# Side-chain requirements of a minibinder against a DUF2116 Zn-ribbon protein

The site studied on this DUF2116 family Zn-ribbon domain-containing protein from Crocinitomicaceae posed a problem of mixed chemistry. Its largely helical surface set isoleucine and tyrosine side chains among charged and amide groups, so a binder had to cover nonpolar carbon while accommodating polar neighbours. All structures and binding outcomes came from computational prediction rather than measurement.

Target sequence: MKAVICENCKEEFKGRSNKKFCSSSCKNQFHNQRNKEKNALFTALNRQLQRNYSVLNQTFDIYRSSPVKLEILEKQGFSTDYHTHNFNAPDGSRYVMIYDLGYKHAFDNQVQIVQMEVELN

Starting binder: GEEVAELLKELLEEVIEEAKEFVKGDPELRKELERLLEELEEEAYYDPDDESLIRQLMRIGRFLRRNGAPEELVRKFIERFDEFVEELIKLN

Co-folded model of the target and the binder:
Amino acid sequence: MKAVICENCKEEFKGRSNKKFCSSSCKNQFHNQRNKEKNALFTALNRQLQRNYSVLNQTFDIYRSSPVKLEILEKQGFSTDYHTHNFNAPDGSRYVMIYDLGYKHAFDNQVQIVQMEVELN
Amino acid sequence: GEEVAELLKELLEEVIEEAKEFVKGDPELRKELERLLEELEEEAYYDPDDESLIRQLMRIGRFLRRNGAPEELVRKFIERFDEFVEELIKLN
């Protein structure tokens, strides 16, 4: 038996060299904290995706097929860094999709918002 | 403050008056539009920020669409709103 540092509480304990935790409680706390950290990252990314979808939906409700300045979307919290997938239409148009809503770039830093049916596999 | 309120008046007053005419005969819609306009005015006078002003104006635009406003009125709203956002950003 040798001195080992618990990965959760950082306290020294006696154990086999391959033990990582001084107790089941510390093991559970460690894994719960790591899951909380992963969930926080996942939550932040999902919130931005949901925000982007909401912004597209609300703007599409007004503008429909009319071009909208990207700046108007961005002022509402839209970020072009977050999307679900891309779609390249046969006519050469490139759409950036967020679930069933998306946009393509147009002139003068504008976008045209579209709604498409999404096939789930 | 008053700079944003003046900009709203210059660019959006006519469209707002047309929206008021659109809802004139419907008390429920009149009340809803009046509430939206009060919220917009409060935002314009009390520590306005671009996101909040844009959000309040977009609520008015959605109100018009969802209640069947003439396409001419919605198009005019879009034109004036686009101009307002452009000018609002210049104020910073």

The 92-residue binder faced the target with helices 3 and 4. Each mutant was compared with the parent sequence, the best design up to that point. Residues belong to the binder unless assigned to the target.

## 1. Mutant R62K, V74A, F81Y, I89A

In helix 3, Arg62 hydrogen-bonded to target Gln58 and lay against target Asp61 and Ile62. In helix 4, Val74 grazed target Ile62, Phe81 contacted target Ile72, and Ile89 met target Glu71 and Lys75. The mutant was predicted to perform far worse than the parent sequence and was discarded. No reliable binding arrangement emerged, so the loss could not be traced to one edit.

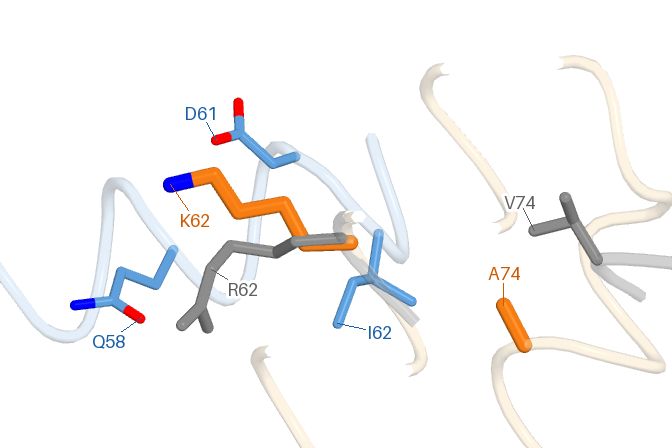
R62K and V74A are shown with target Gln58, Asp61 and Ile62, with old side chains gray, new ones orange and target residues blue. Only one of the repeated predictions is pictured each time, with dashes for its possible hydrogen bonds; only those that persist from model to model count as bonds in the text.

## 2. Mutant E18L

Glu18, in helix 1, had no consistent contact with the target. The edit helped predicted binding and was carried forward. Leu18 also stayed off the target, but Phe77 now met target Ile62. Leucine, a good helix former, may have steadied the binder's fold, although the contacts did not establish this.

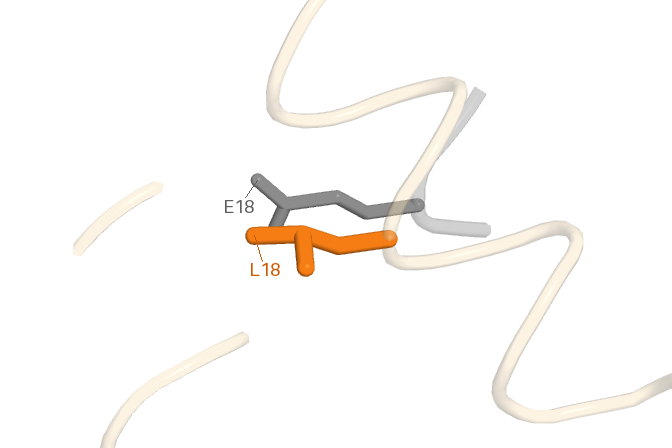
E18L is shown, with no target residue near enough to draw.

## 3. Mutant D47G, S52G, R55N, D82E

Asp47 in a loop and Ser52 in helix 3 had no lasting target contacts, while Arg55 brushed target Gln76. Asp82, in helix 4, hydrogen-bonded to target Tyr63. The substitutions were roughly neutral for predicted affinity and were not kept. Glu82 preserved the hydrogen bond and reached target Ile72, suggesting that either acid could serve here. Small gains and losses elsewhere may have cancelled.

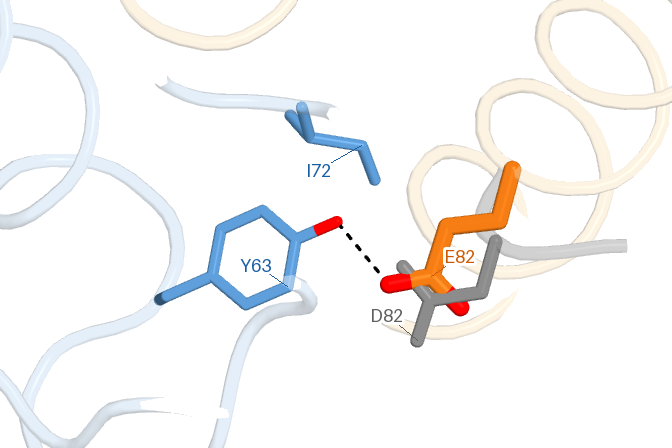
D82E is shown with target Tyr63 and Ile72.

## 4. Mutant R62L, F77W, I78E, D82V

Arg62, Phe77 and Ile78 all touched target Ile62, Ile78 also met target Tyr63, and Asp82 hydrogen-bonded to that tyrosine. In the model, the mutant fared far worse than the parent sequence, which was retained. The binder docked differently: Leu62 met target Ile62 and Tyr63, Trp77 lost contact, Glu78 moved to target Lys69, and Val82 lay on target Glu71, Ile72 and Lys75. Charging a nonpolar contact while removing hydrogen-bonding groups plausibly undermined the original fit.

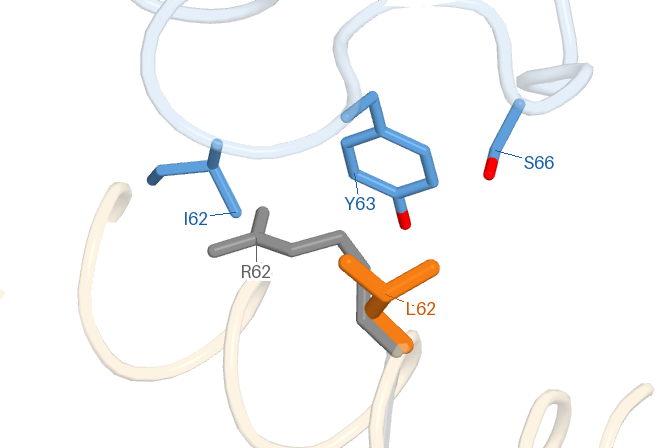
R62L is shown with target Ile62, Tyr63 and Ser66, with the old binder laid onto the new pose.

## 5. Mutant F81V

The ring of Phe81, in helix 4, rested against target Tyr63 and Ile72. This edit greatly hurt predicted binding and was dropped. Val81 scarcely reached either residue, and Met58, Phe77 and Asp82 each lost a packing contact. Valine was probably too small to fill the ring's space and support the neighbouring contacts.

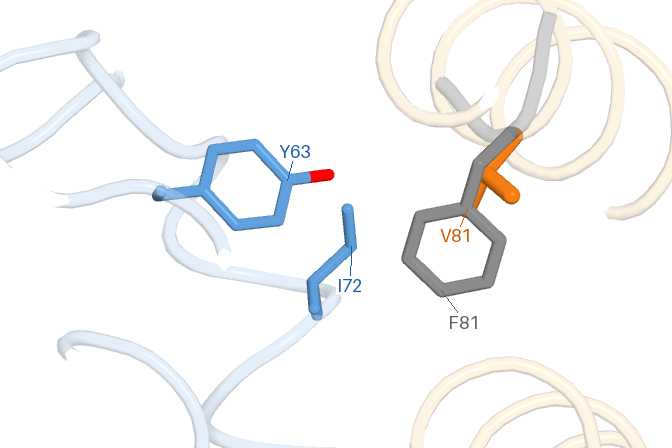
F81V is shown with target Tyr63 and Ile72.

## 6. Mutant E51Y, R65Q, I78V, I89S

In helix 3, Glu51 formed a backbone hydrogen bond with target Gln76, and Arg65 bonded to the backbone of target Ile62, near the like-charged target Arg64. Ile78 covered target Ile62 and Tyr63, and Ile89 met target Glu71 and Lys75. The substitutions sharply reduced predicted affinity and were rejected. No dependable pose was found. Shrinking both isoleucines may have cost packing, but no edit was isolated.

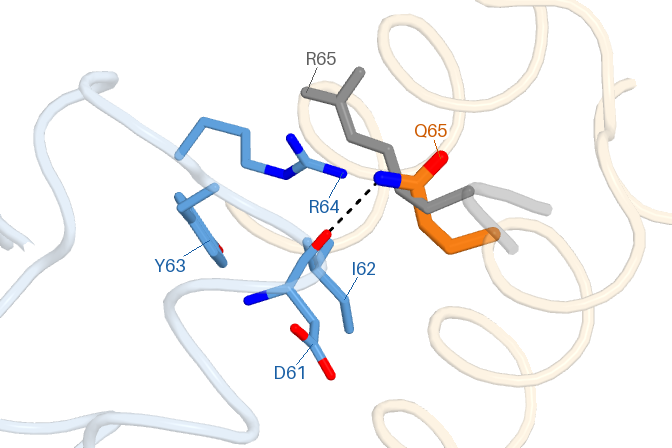
R65Q is shown with target Asp61, Ile62, Tyr63 and Arg64.

## 7. Mutant E86L, N92Q

Neither Glu86 in helix 4 nor the terminal Asn92 made regular contact with the target. The mutant was predicted to outperform the parent sequence and replaced it. Leu86 nestled against target Lys69, Glu71 and Ile72, whereas Gln92 only skimmed target Lys75. Asp82 and Val85 gained contacts, while helix 3 lost some. Leucine likely suited the isoleucine and the carbon stems of the charged residues, though the two edits were tested together.

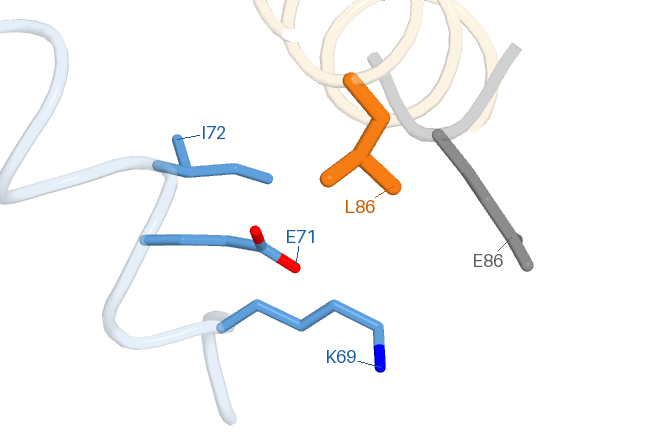
E86L is shown with target Lys69, Glu71 and Ile72.

## 8. Mutant E51M, E72A

Glu51 formed a salt bridge with target Arg51, while Glu72 in helix 4 had no regular target partner. The edits neither helped nor hurt predicted binding appreciably, and the parent sequence stood. Met51 lay against target Gln76, Ala72 remained out of contact, and Arg62 recovered its hydrogen bond to target Gln58. These gains may have offset the lost ion pair.

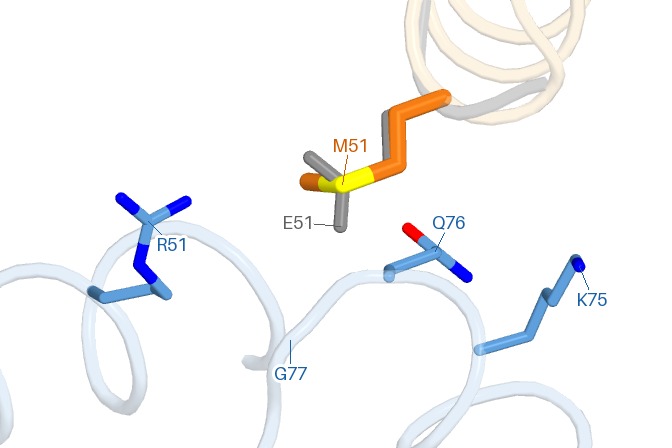
E51M is shown with target Arg51, Lys75, Gln76 and Gly77.

## 9. Mutant E51P, R62H, F77L, L86F

Glu51 paired with target Arg51, and Arg62 lay along target Gln58, Asp61 and Ile62. Phe77 touched target Ile62, and Leu86 covered target Lys69, Glu71 and Ile72. Computed affinity fell steeply, and the edits were abandoned. His62 kept its neighbours and bonded to the backbone of target Gln58, but Pro51 only grazed target Lys75, and Leu77 and Phe86 disengaged. Lost helix 4 packing was a likely contributor, and proline may have disturbed helix 3.

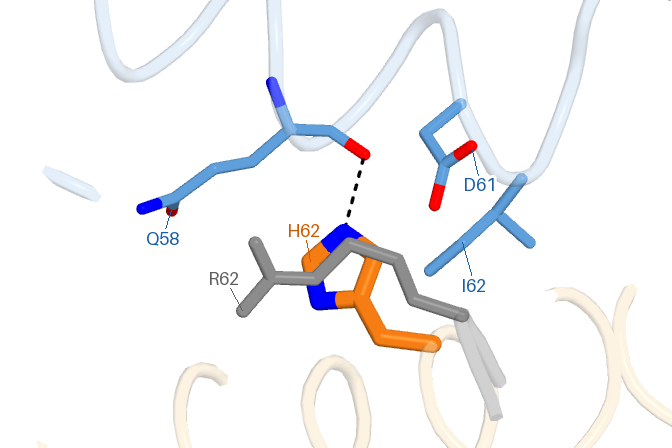
R62H is shown with target Gln58, Asp61 and Ile62.

## 10. Mutant E51M

Here only Glu51, the helix 3 partner of target Arg51, was changed. The mutant was predicted to perform on par with the parent sequence and was not adopted. Met51 again traded the salt bridge for packing on target Gln76. The ion pair thus appeared replaceable, perhaps because surface charges are already well solvated by water.

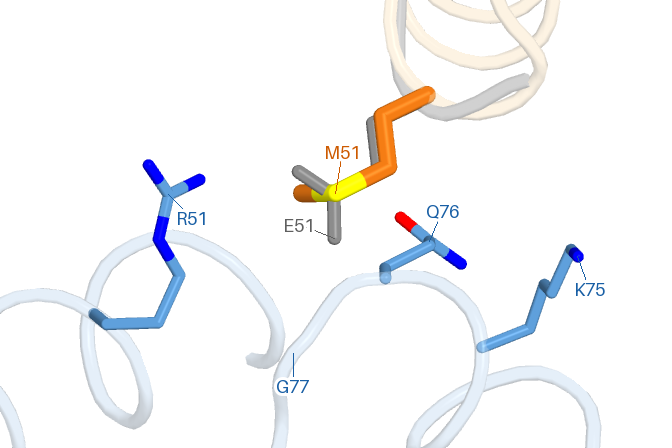
E51M alone is shown with target Arg51, Lys75, Gln76 and Gly77.

## 11. Mutant I54Q, G61F, V85I, L86N

In helix 3, Ile54 contacted target Gln76 and Gly61 sat just within reach of target Ile62. In helix 4, Val85 met target Ile72 and Lys75, and Leu86 covered target Lys69, Glu71 and Ile72. The edits severely hurt modelled binding and were discarded. The complex could not be placed with confidence. Two nonpolar contacts had become amides, and a ring replacing glycine may have crowded the interface.

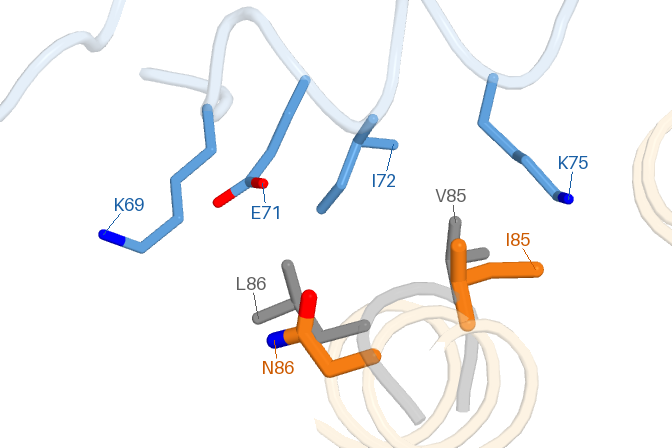
L86N and V85I are shown with target Lys69, Glu71, Ile72 and Lys75, with the mutant laid onto the earlier design's pose.

## 12. Mutant M58K, F81L, I89A, Q92I

Met58, in helix 3, lay across target Gln58, Thr59 and Ile62. Phe81 met target Tyr63, Ile89 met target Glu71 and Lys75, and Gln92 brushed that lysine. The substitutions greatly lowered predicted affinity and were not retained. Lys58 kept those neighbours and hydrogen-bonded to target Thr59, but Leu81 hardly reached the tyrosine, and Ala89 and Ile92 made no lasting contact. The new bond apparently could not make up for thinner helix 4 packing or the cost of partly burying a charge.

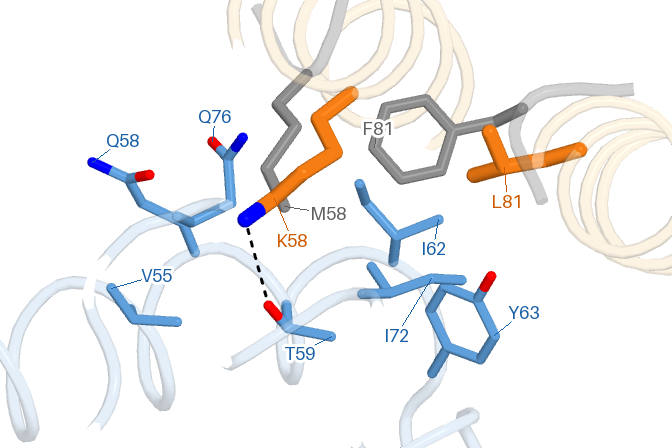
M58K and F81L are shown with target Val55, Gln58, Thr59, Ile62, Tyr63, Ile72 and Gln76.

## 13. Mutant K76R

Lys76, in helix 4, did not consistently touch the target. The mutant roughly matched the parent sequence in the prediction and was set aside. Arg76 likewise found no partner, so conserving the charge outside the interface probably changed little.

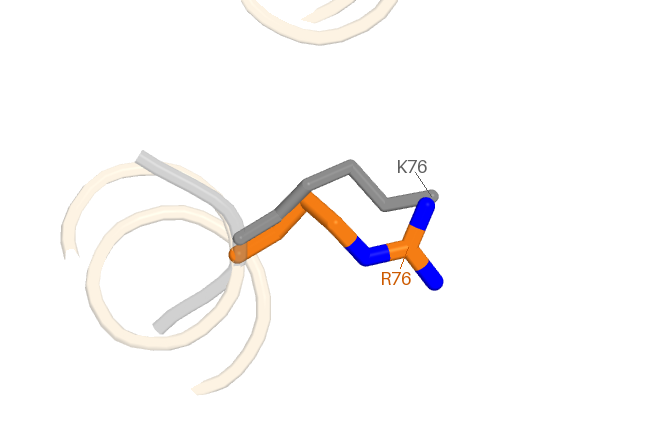
K76R is shown, with no target residue within drawing range.

## 14. Mutant G1S, V23A, P48Q, Q56R

Gly1 and Pro48 lay in loops, Val23 in helix 1 and Gln56 in helix 3, all without stable target contacts. Together the edits helped predicted binding, giving a new parent sequence. None of the new side chains engaged the target, although Glu51 gained packing on target Gln76. The contacts did not readily explain the improvement, and no single edit could be credited.

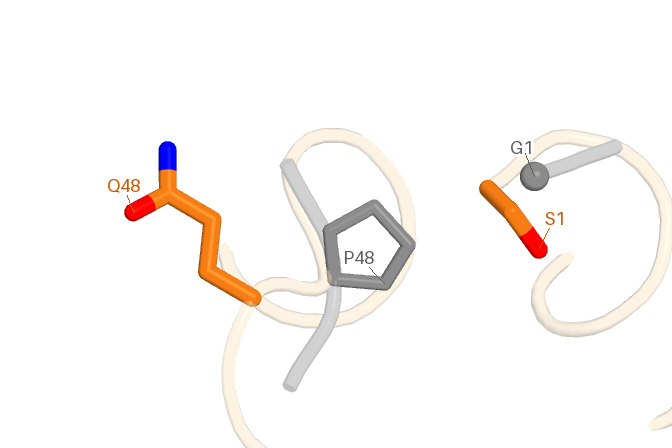
G1S and P48Q are shown, with no target residue close enough to appear.

## 15. Mutant R55L, F81Q

Arg55 in helix 3 lightly touched target Gln58, and Phe81 rested on target Tyr63. The substitutions reduced computed affinity by a large margin and were dropped. Leu55 remained peripheral, and Gln81 hydrogen-bonded to the tyrosine. As with F81V, Met58 lost target Thr59 and Phe77 lost target Ile62, suggesting that a polar bond could not replace the ring's packing.

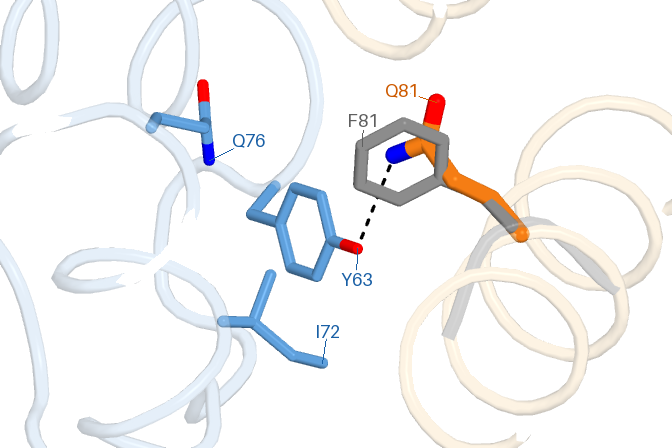
F81Q is shown with target Tyr63, Ile72 and Gln76.

## 16. Mutant E51M, I54S, L86M, I89A

Glu51 engaged target Arg51 and Gln76, and Ile54 met target Lys75 and Gln76. Leu86 covered target Lys69, Glu71 and Ile72, and Ile89 met target Glu71 and Lys75. The mutant was predicted to perform worse than the parent sequence, which stayed in place. Met51 reached target Gln76 and Gly77, but Ser54 made only slight contact, Met86 lost target Lys69, and Ala89 lost target Glu71. Asp50 also lost its salt bridge to target Lys75. Since E51M had been neutral earlier, reduced packing at the other positions was the likelier cause.

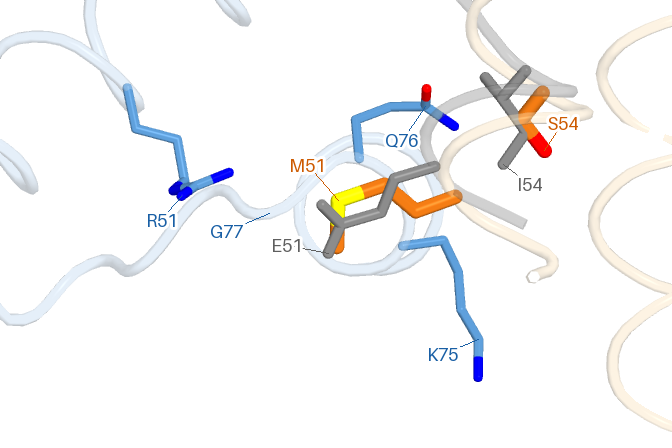
E51M and I54S are shown with target Arg51, Lys75, Gln76 and Gly77.

## 17. Mutant E51H, F81Y, V85L, I89K

Glu51 contacted target Arg51 and Gln76, and Phe81 contacted target Tyr63. Val85 met target Ile72 and Lys75, and Ile89 met target Glu71 and Lys75. The edits hurt predicted binding substantially and were rejected. His51 bonded to the backbone of target Lys75, Tyr81 stayed on target Tyr63, and Lys89 formed a salt bridge with target Glu71. However, Leu85 and Lys89 both lost target Lys75, and Asp50, Asp82 and Leu86 each lost a contact. The new polar bonds seemingly did not repay the looser fit.

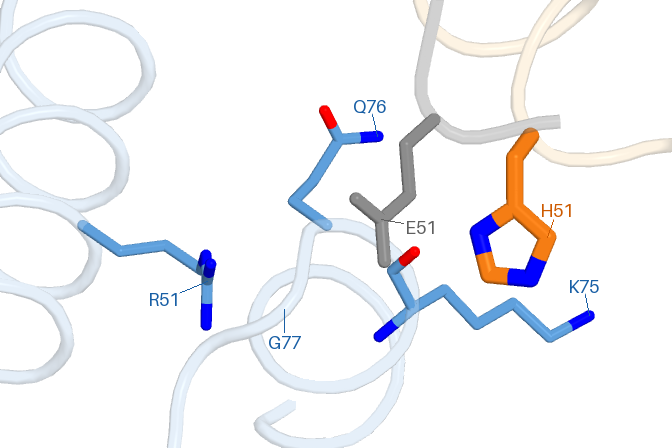
E51H is shown with target Arg51, Lys75, Gln76 and Gly77.

## 18. Mutant L86E

Leu86 lay against target Lys69, Glu71 and Ile72, and this edit restored the starting residue. The substitution strongly reduced predicted affinity and was not kept. Glu86 had no consistent contact, and Asp50, Asp82 and Val85 each lost packing. A carboxylate was probably ill suited to sit beside target Ile72 and the like-charged target Glu71. This single edit supported Leu86 as a source of the gain in mutant 7.

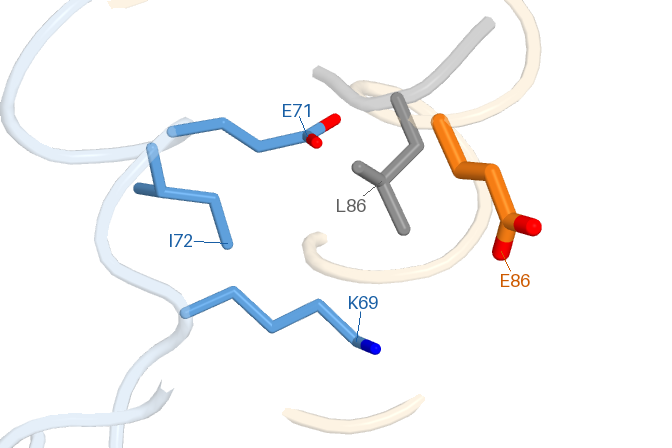
L86E is shown with target Lys69, Glu71 and Ile72.

## Best design and the preferences of the target

Mutant 14 was the best design, with far better predicted binding than the start and a confidently modelled interface. It carried G1S, E18L, V23A, P48Q, Q56R, E86L and N92Q.

Final binder: SEEVAELLKELLEEVIELAKEFAKGDPELRKELERLLEELEEEAYYDQDDESLIRRLMRIGRFLRRNGAPEELVRKFIERFDEFVLELIKLQ

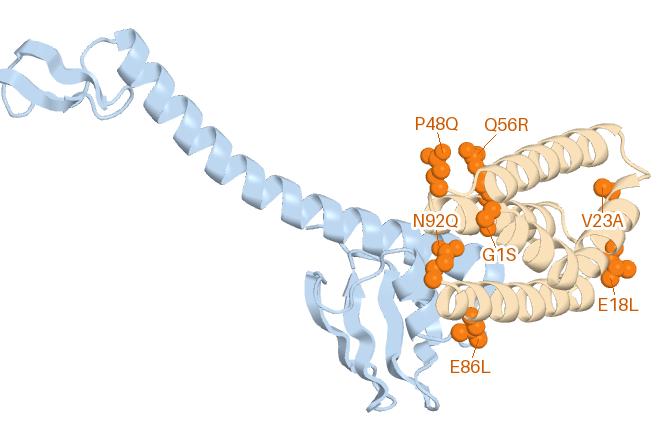
The final complex is shown with the target pale blue, the binder pale orange and side chains that differ from the start as orange spheres.

The predictions favored close nonpolar packing over target Ile62, Tyr63 and Ile72. The clearest requirements were phenylalanine at binder position 81, against target Tyr63, and leucine at 86, against target Lys69, Glu71 and Ile72. Every mutant that replaced either was predicted to bind less well, including a single edit at each. Met58, Phe77 and Ile78 covered target Ile62, while Ile54, Val85 and Ile89 surrounded target Lys75. These also appeared worth keeping nonpolar and similar in size, although they were changed only in combinations.

Around this core, the models favored an acid at 82 for target Tyr63, Asp50 for target Lys75, Arg62 and Arg66 for target Asp61, and Arg65 for the backbone of target Ile62, though none was tested alone. Position 51 accepted glutamate or methionine, and edits outside the interface sometimes helped indirectly. The predictions disfavored a smaller side chain at 81, an acid at 86, and giving up established packing for a new hydrogen bond or salt bridge.